# Side-chain requirements for a minibinder against an RxLR effector protein

The target is a protein from Bacillales annotated as an RxLR effector, and the sequence used here may represent a single domain of it.

Target sequence: MIITSLASVLLFTGIQPQVTHANMKPSSTNAVIKSNAQAGKALVDVLRNENISKEEWNRYVKDIKEQAAKEPTPRWKGAAIKKAMKFAVKHADTIPSQRVRDAVKKYGGKIINGIDNIEAYTWYGIARALTKAGVPDKYADLIADFLVQFVL

Its binding site is a helical surface bearing Trp123, Tyr124, Ala127, Arg128, Asp137 and Asp141, bordered by Thr122 and a loop around Ala37. The binder is a 92-residue helical miniprotein.

Starting binder sequence: SDAIDLILDFLEKLIIIALKNGAKPSAMRKAFLKFLKENGIKISEDTADEIQSAAMTYYQKLFIETGDKPTKEELEATKAKVREEIIKILNQ

The predicted pose of the binder on its target:
Amino acid sequence: MIITSLASVLLFTGIQPQVTHANMKPSSTNAVIKSNAQAGKALVDVLRNENISKEEWNRYVKDIKEQAAKEPTPRWKGAAIKKAMKFAVKHADTIPSQRVRDAVKKYGGKIINGIDNIEAYTWYGIARALTKAGVPDKYADLIADFLVQFVL
Amino acid sequence: SDAIDLILDFLEKLIIIALKNGAKPSAMRKAFLKFLKENGIKISEDTADEIQSAAMTYYQKLFIETGDKPTKEELEATKAKVREEIIKILNQ
């Protein structure tokens, strides 16, 4: 049996143990603590590169959740989460980020199907559901970072 | 038992690095599948996906609940829960 070191596996896959701490401006709201542990770095990088503030992004997420809640809402949390995700996808023109908007529009139907099959509400689990629905890994990673915003 | 211990140790390290530094889901999956192959651990990709997804769920919940600062005791308790889940998945 060959014992593979974690460091060599990380190098091969491109996972970096030293991602800079300054890629997120501090936000003290409990609703966005996920930006440190749960949101993948792809979304953070995209928002920074497009000069979209954390406050603007959080307002967008809040607005989508409020608009989605105007329709009859299922009692259990998982169904309500999926409803908000689908609402955001169906209203992709309101997404502040051009790169997220373009990815969501390109794969919209596959994303809707993937959302129906989410079983684990982490950015990893969402990305797997999207990949199984036919979204390429590159876009599934970014779209999962986007969709997980509606879990938290 | 030795395979389960190898899986647990690898996934804990991989997931903690990912939660602290960020990682792409596709890269995490490739890393785990490579680890399994190179260590001769023969489980299907679907089973590996289920195991990794379960581990991710437990550690993400721990990091949220502890504000990204779990104690050693909390990490060990979480690892025990993940071990039980892996055993359950492998026995189905």
């Amino acid at each position: 049996m060959i014992i593979t070191s974690l460091a060599s596996v990380l190098l091969f896959t491109g996972i970096q143990p030293q991602v800079t701490h300054a890629n997120m401006k501090p936000s003290s709201t409990n609703a966005v603590i996920k930006s440190n542990a749960q949101a993948g770095k792809a979304l953070v990088d995209v928002l920074r590169n497009e000069n979209i503030s954390k406050e603007e992004w959080n307002r967008y997420v809040k607005d989508i959740k409020e608009q989605a809640a105007k329709e009859p809402t299922p009692r259990w949390k998982g169904a309500a989460i999926k409803k908000a995700m689908k609402f955001a996808v169906k209203h992709a023109d309101t997404i502040p980020s051009q790169r997220v908007r373009d990815a969501v529009k390109k794969y919209g139907g596959k994303i809707i199907n993937g959302i129906d099959n989410i079983e684990a509400y982490t950015w990893y689990g969402i990305a797997r559901a999207l990949t199984k629905a036919g979204v390429p890994d590159k876009y599934a990673d970014l779209i999962a970072d986007f969709l997980v915003q509606f879990v938290l | 038992s030795d395979a389960i211990d190898l899986i647990l140790d690898f996934l804990e390290k991989l997931i903690i690095i990912a939660l602290k530094n960020g990682a792409k889901p596709s890269a995490m999956r490739k890393a785990f599948l490579k680890f399994l192959k190179e260590n001769g651990i023969k489980i299907s990709e679907d089973t590996a996906d289920e195991i990794q997804s379960a581990a991710m769920t437990y550690y993400q919940k721990l990091f949220i609940e502890t504000g990204d600062k779990p104690t050693k005791e909390e990490l060990e308790a979480t690892k025990a829960k993940v071990r039980e889940e892996i055993i359950k998945i492998l026995n189905q």

Initially, the binder's helices 2 and 3 cover this site, while parts of helices 1 and 2 meet the target's N-terminal segment. All structures and effects on binding are computed predictions, not measurements. Each round mutates the best binder so far, called the template, and is compared with it.

## The binder's first two helices and their connecting loop

Round 1 combines leucine 6 to isoleucine with leucine 14 to glutamate, and predicted affinity is lower. Position 6 makes no stable contact in either form, and Leu14 only grazes target Leu6, Leu10 and Ile15, which Glu14 does not engage. The binder shifts, its Lys24 leaving target Asp141 and its Arg29 leaving target Arg128. The effect may be indirect and cannot be assigned to either mutation; neither is kept.

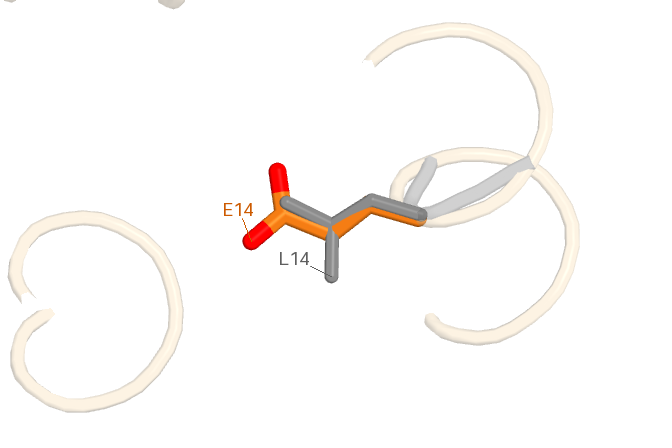
Leucine 14 to glutamate, with the old binder laid onto the new pose, old side chain gray and new orange; target residues, blue elsewhere, are too distant to be drawn. Here and below, any dashes link polar atoms that lie close in one sampled model; the text follows the consensus of the predictions, so the two can differ.

Round 2 changes alanine 23 to isoleucine, which weakens the predicted interaction. The backbone of this loop alanine hydrogen-bonds to target Trp123, whereas the variant cannot be placed reliably on the target. A larger, branched side chain may crowd the loop, and the template keeps alanine.

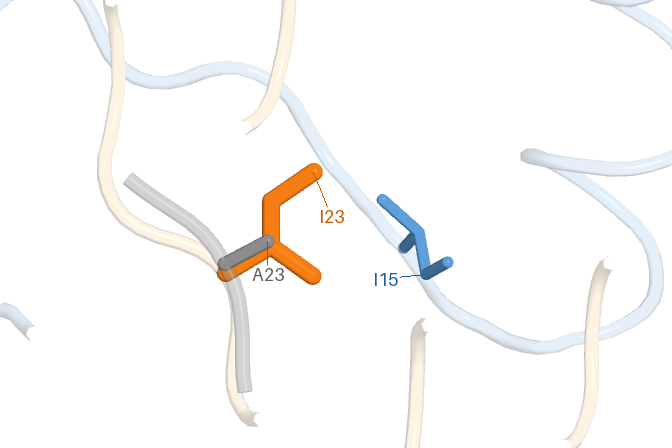
Alanine 23 to isoleucine, with target Ile15.

Round 3, alanine 31 to leucine, leaves predicted binding about as it was. Leucine preserves the helix 2 contact with target Thr13 and also reaches Val9. There is evidently room for it, but the added packing brings no clear benefit and is not adopted.

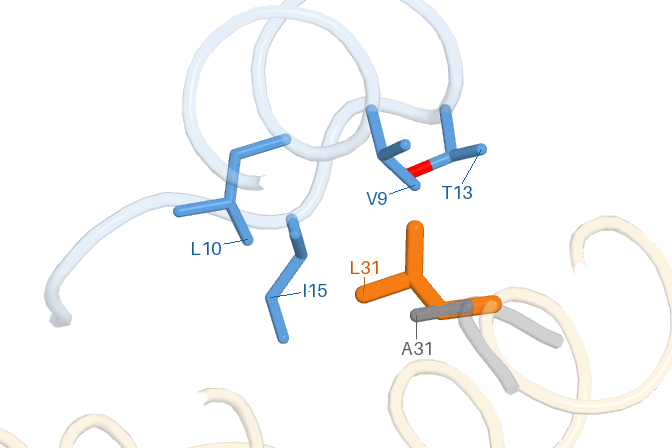
Alanine 31 to leucine, with target Val9, Leu10, Thr13 and Ile15.

In round 4, with alanine 31 to proline applied, binding is expected to be greatly reduced. The model finds no dependable arrangement of the complex. Since leucine is tolerated, the likely cause is the backbone: proline lacks the amide hydrogen needed within a helix. Alanine stays.

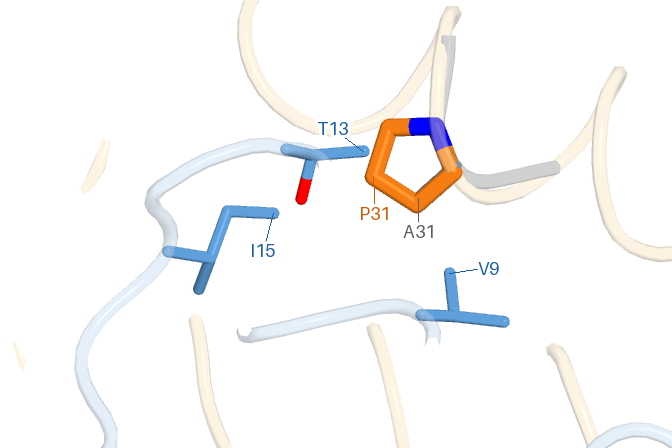
Alanine 31 to proline, laid onto the earlier pose, with target Val9, Thr13 and Ile15.

Round 5 pairs methionine 28 to lysine with glutamate 38 to isoleucine, a combination predicted to be highly unfavorable. In the template, Met28 lies against target Tyr124 and Glu38 hydrogen-bonds to target Thr4; the variant's placement is uncertain. Burying a charge or losing that hydrogen bond could each be responsible, and both mutations are discarded.

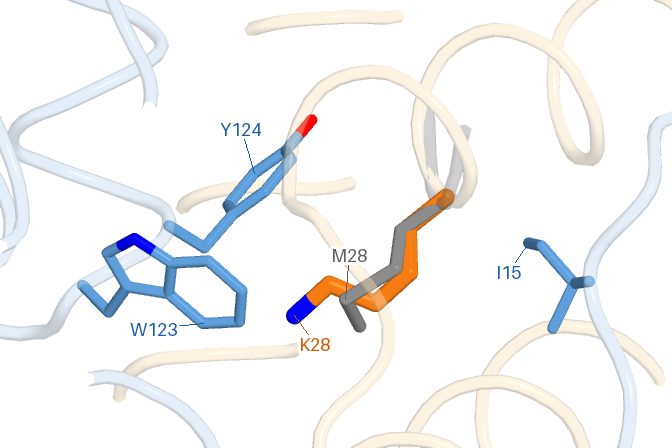
Methionine 28 to lysine, with target Ile15, Trp123 and Tyr124.

## Helix 3 at target Thr122, and the neighboring binder surface

In round 6, as a result of glutamine 60 to glutamate, predicted affinity increases. Glutamine simply rests against target Thr122. Glutamate hydrogen-bonds to that threonine and to the backbone of target Trp123 and Tyr124, and also packs against Tyr124. These two residues begin a helix, where exposed amide groups and partial positive charge plausibly suit a carboxylate.

The binder also repositions: its Ala23 forms a backbone hydrogen bond with target Ala39, and its Arg29 leaves the like-charged target Arg128 for a salt bridge with Asp137. This variant becomes the template.

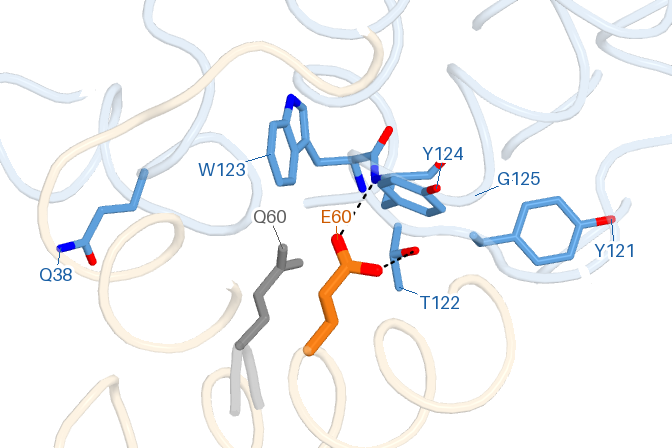
Glutamine 60 to glutamate, with target Thr122, Trp123 and Tyr124 among the surrounding residues.

Round 7 tests lysine 13 to glutamate, and the variant has much lower predicted affinity. Lys13, in helix 1, lies against target Leu6, while the glutamate variant yields no trustworthy complex. That single nonpolar contact does not explain so large an effect. Lysine is retained.

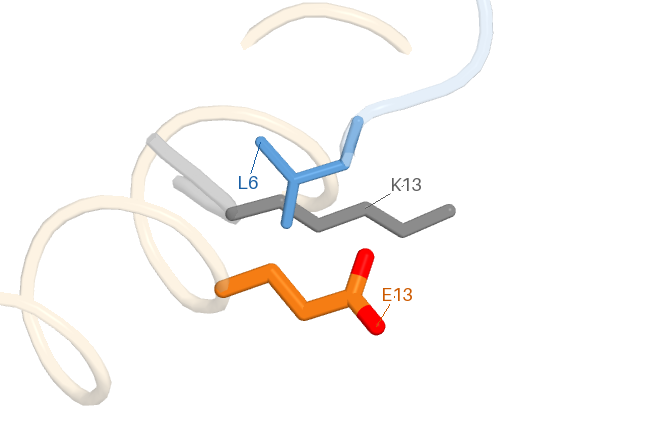
Lysine 13 to glutamate, with target Leu6.

Round 8 introduces alanine 23 to proline and alanine 27 to isoleucine, which together greatly weaken the modelled interaction. Ala23 contacts target Ile15 and Trp123 and bonds backbone to backbone with Ala39, while Ala27 touches target Thr13. The variant has no reliable placement. A larger residue may again disturb the loop, although position 27 could equally be at fault. Both alanines remain.

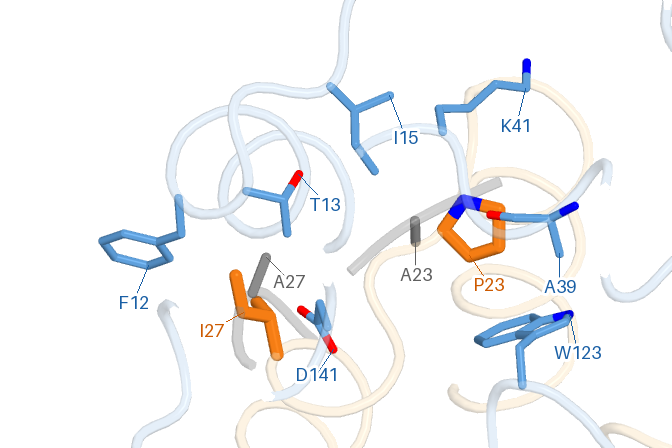
Alanine 23 to proline and alanine 27 to isoleucine, with target residues including Thr13, Ile15, Ala39 and Trp123.

Round 9 joins leucine 14 to methionine with lysine 24 to serine, and the pair sharply reduces predicted binding. Leu14 has no persistent target contact, whereas Lys24 lies against target Asp141. Serine would remove reach and positive charge beside that acid, but with two mutations and no dependable structure, the cause is unresolved. The template is unchanged.

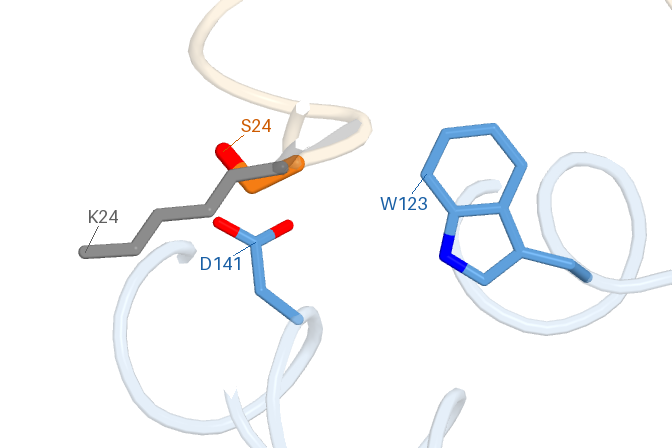
Lysine 24 to serine, laid onto the earlier pose, with target Trp123 and Asp141.

## The faces of target Trp123 and Tyr124

In round 10, with glutamine 52 to valine and methionine 56 to leucine applied, binding is expected to fall steeply. Position 52 still touches target Tyr124, but position 56 exchanges target Trp123 for Thr122. The binder shifts, its Leu19 also leaves Trp123, and salt bridges to target Asp137 and Lys132 disappear. The shorter, branched side chains may fit the aromatic pair less well, though their effects are not separable. Neither is carried forward.

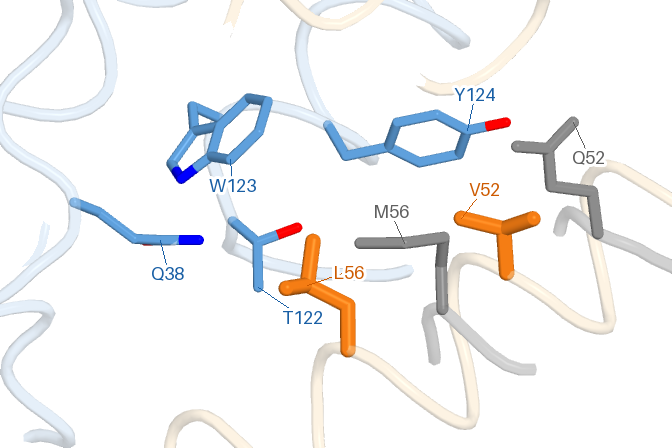
Glutamine 52 to valine and methionine 56 to leucine, with target Gln38, Thr122, Trp123 and Tyr124.

Round 11, serine 53 to valine, is predicted to be favorable. Serine lies against target Arg128, whereas valine packs on target Tyr124. A small hydrophobic group beside the ring probably accounts for the gain, which comes even though binder Arg29 loses its salt bridge to target Asp137 and returns toward Arg128. Val53 enters the template.

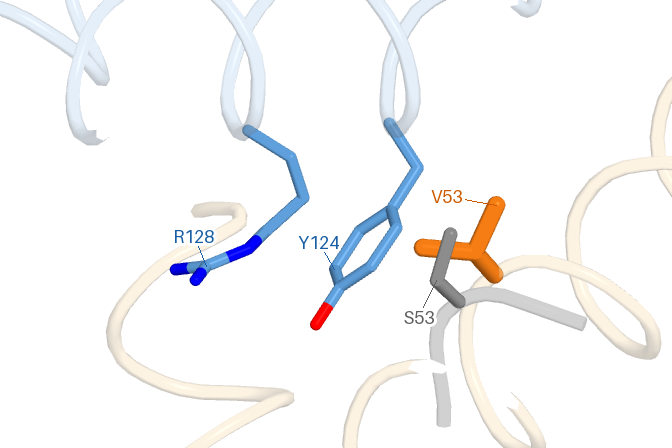
Serine 53 to valine, with target Tyr124 and Arg128.

In round 12, following proline 25 to isoleucine, computed affinity decreases sharply. Pro25, at the start of helix 2, nestles among target Trp123, Tyr124, Ala127 and Asp141. The isoleucine variant cannot be positioned with confidence, suggesting that hydrophobicity cannot substitute for the compact, rigid ring. Proline stays.

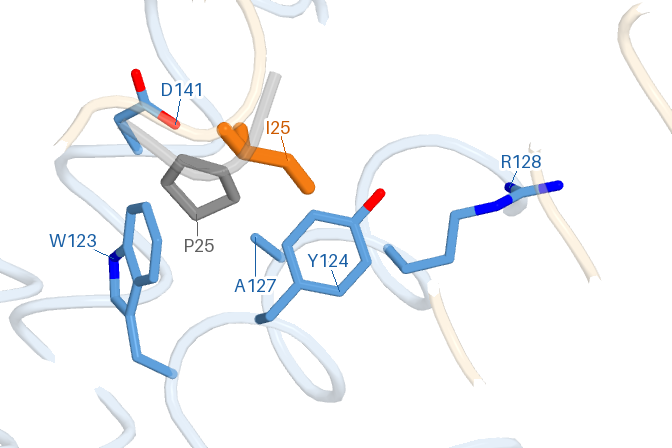
Proline 25 to isoleucine, with target Trp123, Tyr124, Ala127, Arg128 and Asp141.

Round 13 combines isoleucine 17 to alanine with methionine 28 to leucine, and predicted affinity is higher. Leu28 preserves methionine's contact with target Trp123. Ala17 gives up target Leu6 and Leu10, and binder Phe10 and Asn21 also lose contacts with the N-terminal segment. That segment appears dispensable, but the contacts neither explain the gain nor show which mutation produces it. Both join the template.

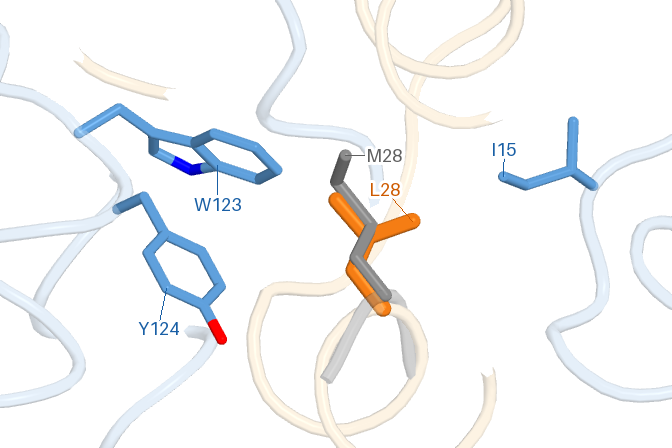
Methionine 28 to leucine, with target Ile15, Trp123 and Tyr124.

## Helix 1 and the borders of the aromatic patch

Round 14 returns to lysine 13 to glutamate, which leaves the predicted interaction essentially unchanged. Lys13 now has no stable target contact, and Glu13 only brushes target Ile3 and Leu6. The contrast with round 7 may reflect the withdrawal of helix 1 from that segment: a mutation's effect can depend on its background. The template keeps lysine.

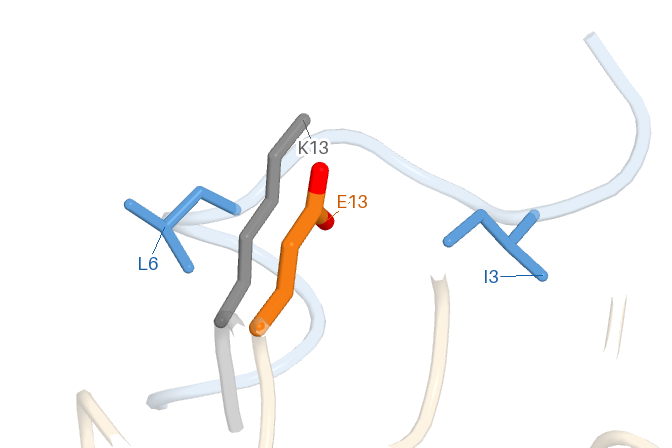
Lysine 13 to glutamate, with target Ile3 and Leu6.

Round 15, proline 25 to glutamine, greatly reduces modelled binding. Glutamine still meets target Trp123, Tyr124 and Ala127, reaches Arg128, and hydrogen-bonds to Thr131 and, through its backbone, to Asp141. However, the binder shifts and its Ser26 loses both hydrogen bonds to target Asp141. The new contacts apparently cannot compensate, and the mutation is dropped.

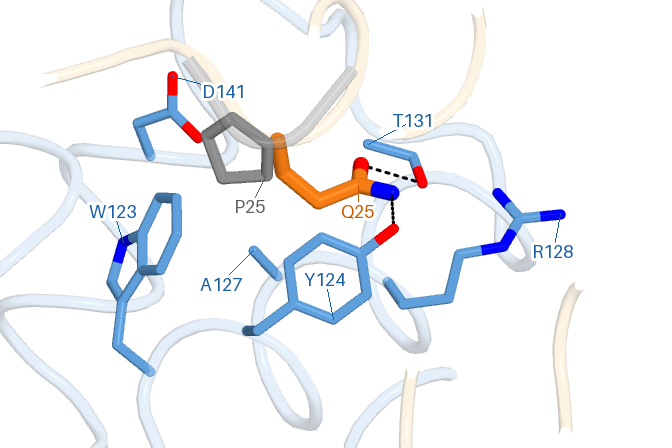
Proline 25 to glutamine, with the old binder laid onto the new pose, and target residues including Trp123, Tyr124, Thr131 and Asp141.

In round 16, with glutamate 60 to arginine applied, binding is expected to be much weaker. The hydrogen bonds to the backbone of target Trp123 and Tyr124 vanish; in a shifted pose, arginine still touches Thr122 but bonds to the backbone of target Ala37. As a positively charged donor, it cannot accept bonds from those amides, consistent with the interpretation of round 6. Glutamate is retained.

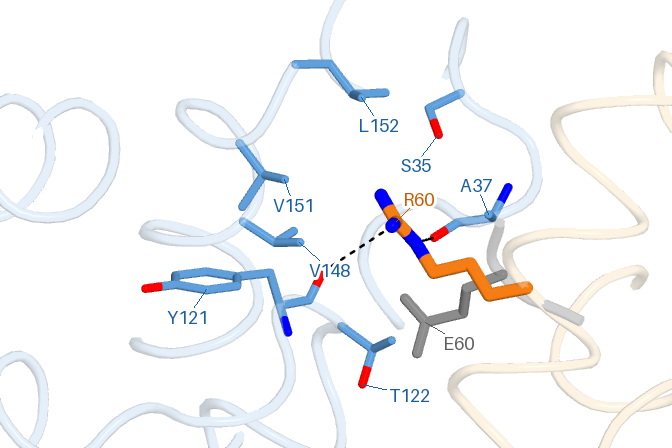
Glutamate 60 to arginine, with target residues including Ser35, Ala37, Tyr121 and Thr122.

Round 17, proline 25 to alanine, is predicted to be strongly unfavorable. Alanine keeps contact with target Trp123 and Tyr124 but loses Ala127. As with glutamine, the binder shifts, position 25 bonds to target Asp141 through its backbone, and Ser26 loses both of its bonds there. Since small, polar and bulky replacements all fare poorly, proline probably both fills the site and positions Ser26. It remains in place.

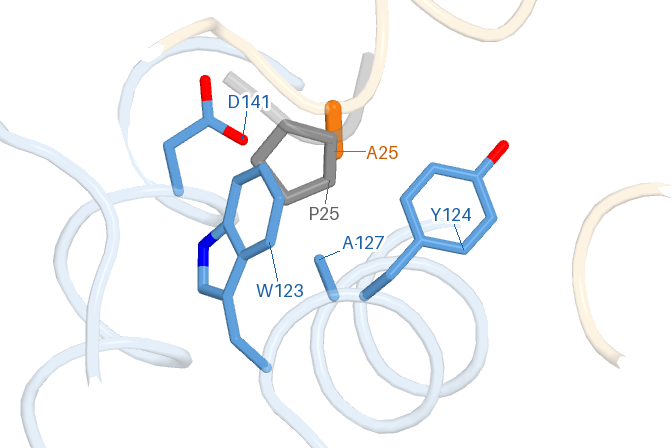
Proline 25 to alanine, with target Trp123, Tyr124, Ala127 and Asp141.

## The resulting interface

The best design is that of round 13, carrying glutamine 60 to glutamate, serine 53 to valine, isoleucine 17 to alanine and methionine 28 to leucine. Its interface is modelled with confidence, and its predicted binding is far better than that of the starting design.

Final binder sequence: SDAIDLILDFLEKLIIAALKNGAKPSALRKAFLKFLKENGIKISEDTADEIQVAAMTYYEKLFIETGDKPTKEELEATKAKVREEIIKILNQ

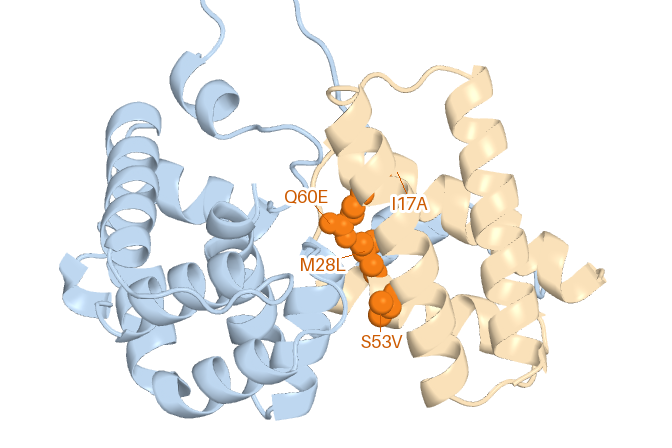
The whole final complex, with the target pale blue, the binder pale orange and side chains that differ from the start as orange spheres.

The predictions favor a binder that surrounds target Trp123 and Tyr124 with well-fitted nonpolar groups: proline at 25, a small hydrophobe at 53, and Leu28 and Met56, although these last two are never tested alone. They also favor a carboxylate at 60 to accept hydrogen bonds from the backbone of that aromatic pair.

Around this core, binder Ser26 hydrogen-bonds to target Asp141, Gln52 to target Tyr124, and the backbone of a small Ala23 to target Ala39 and Lys41, while binder Asp49 forms a salt bridge with target Arg128. Extra packing on the target's N-terminal segment offers no evident advantage. The predictions argue against replacing Pro25, adding bulk at 23, shortening 52 and 56 together, putting proline within helix 2 at 31, or placing a positive charge at 60.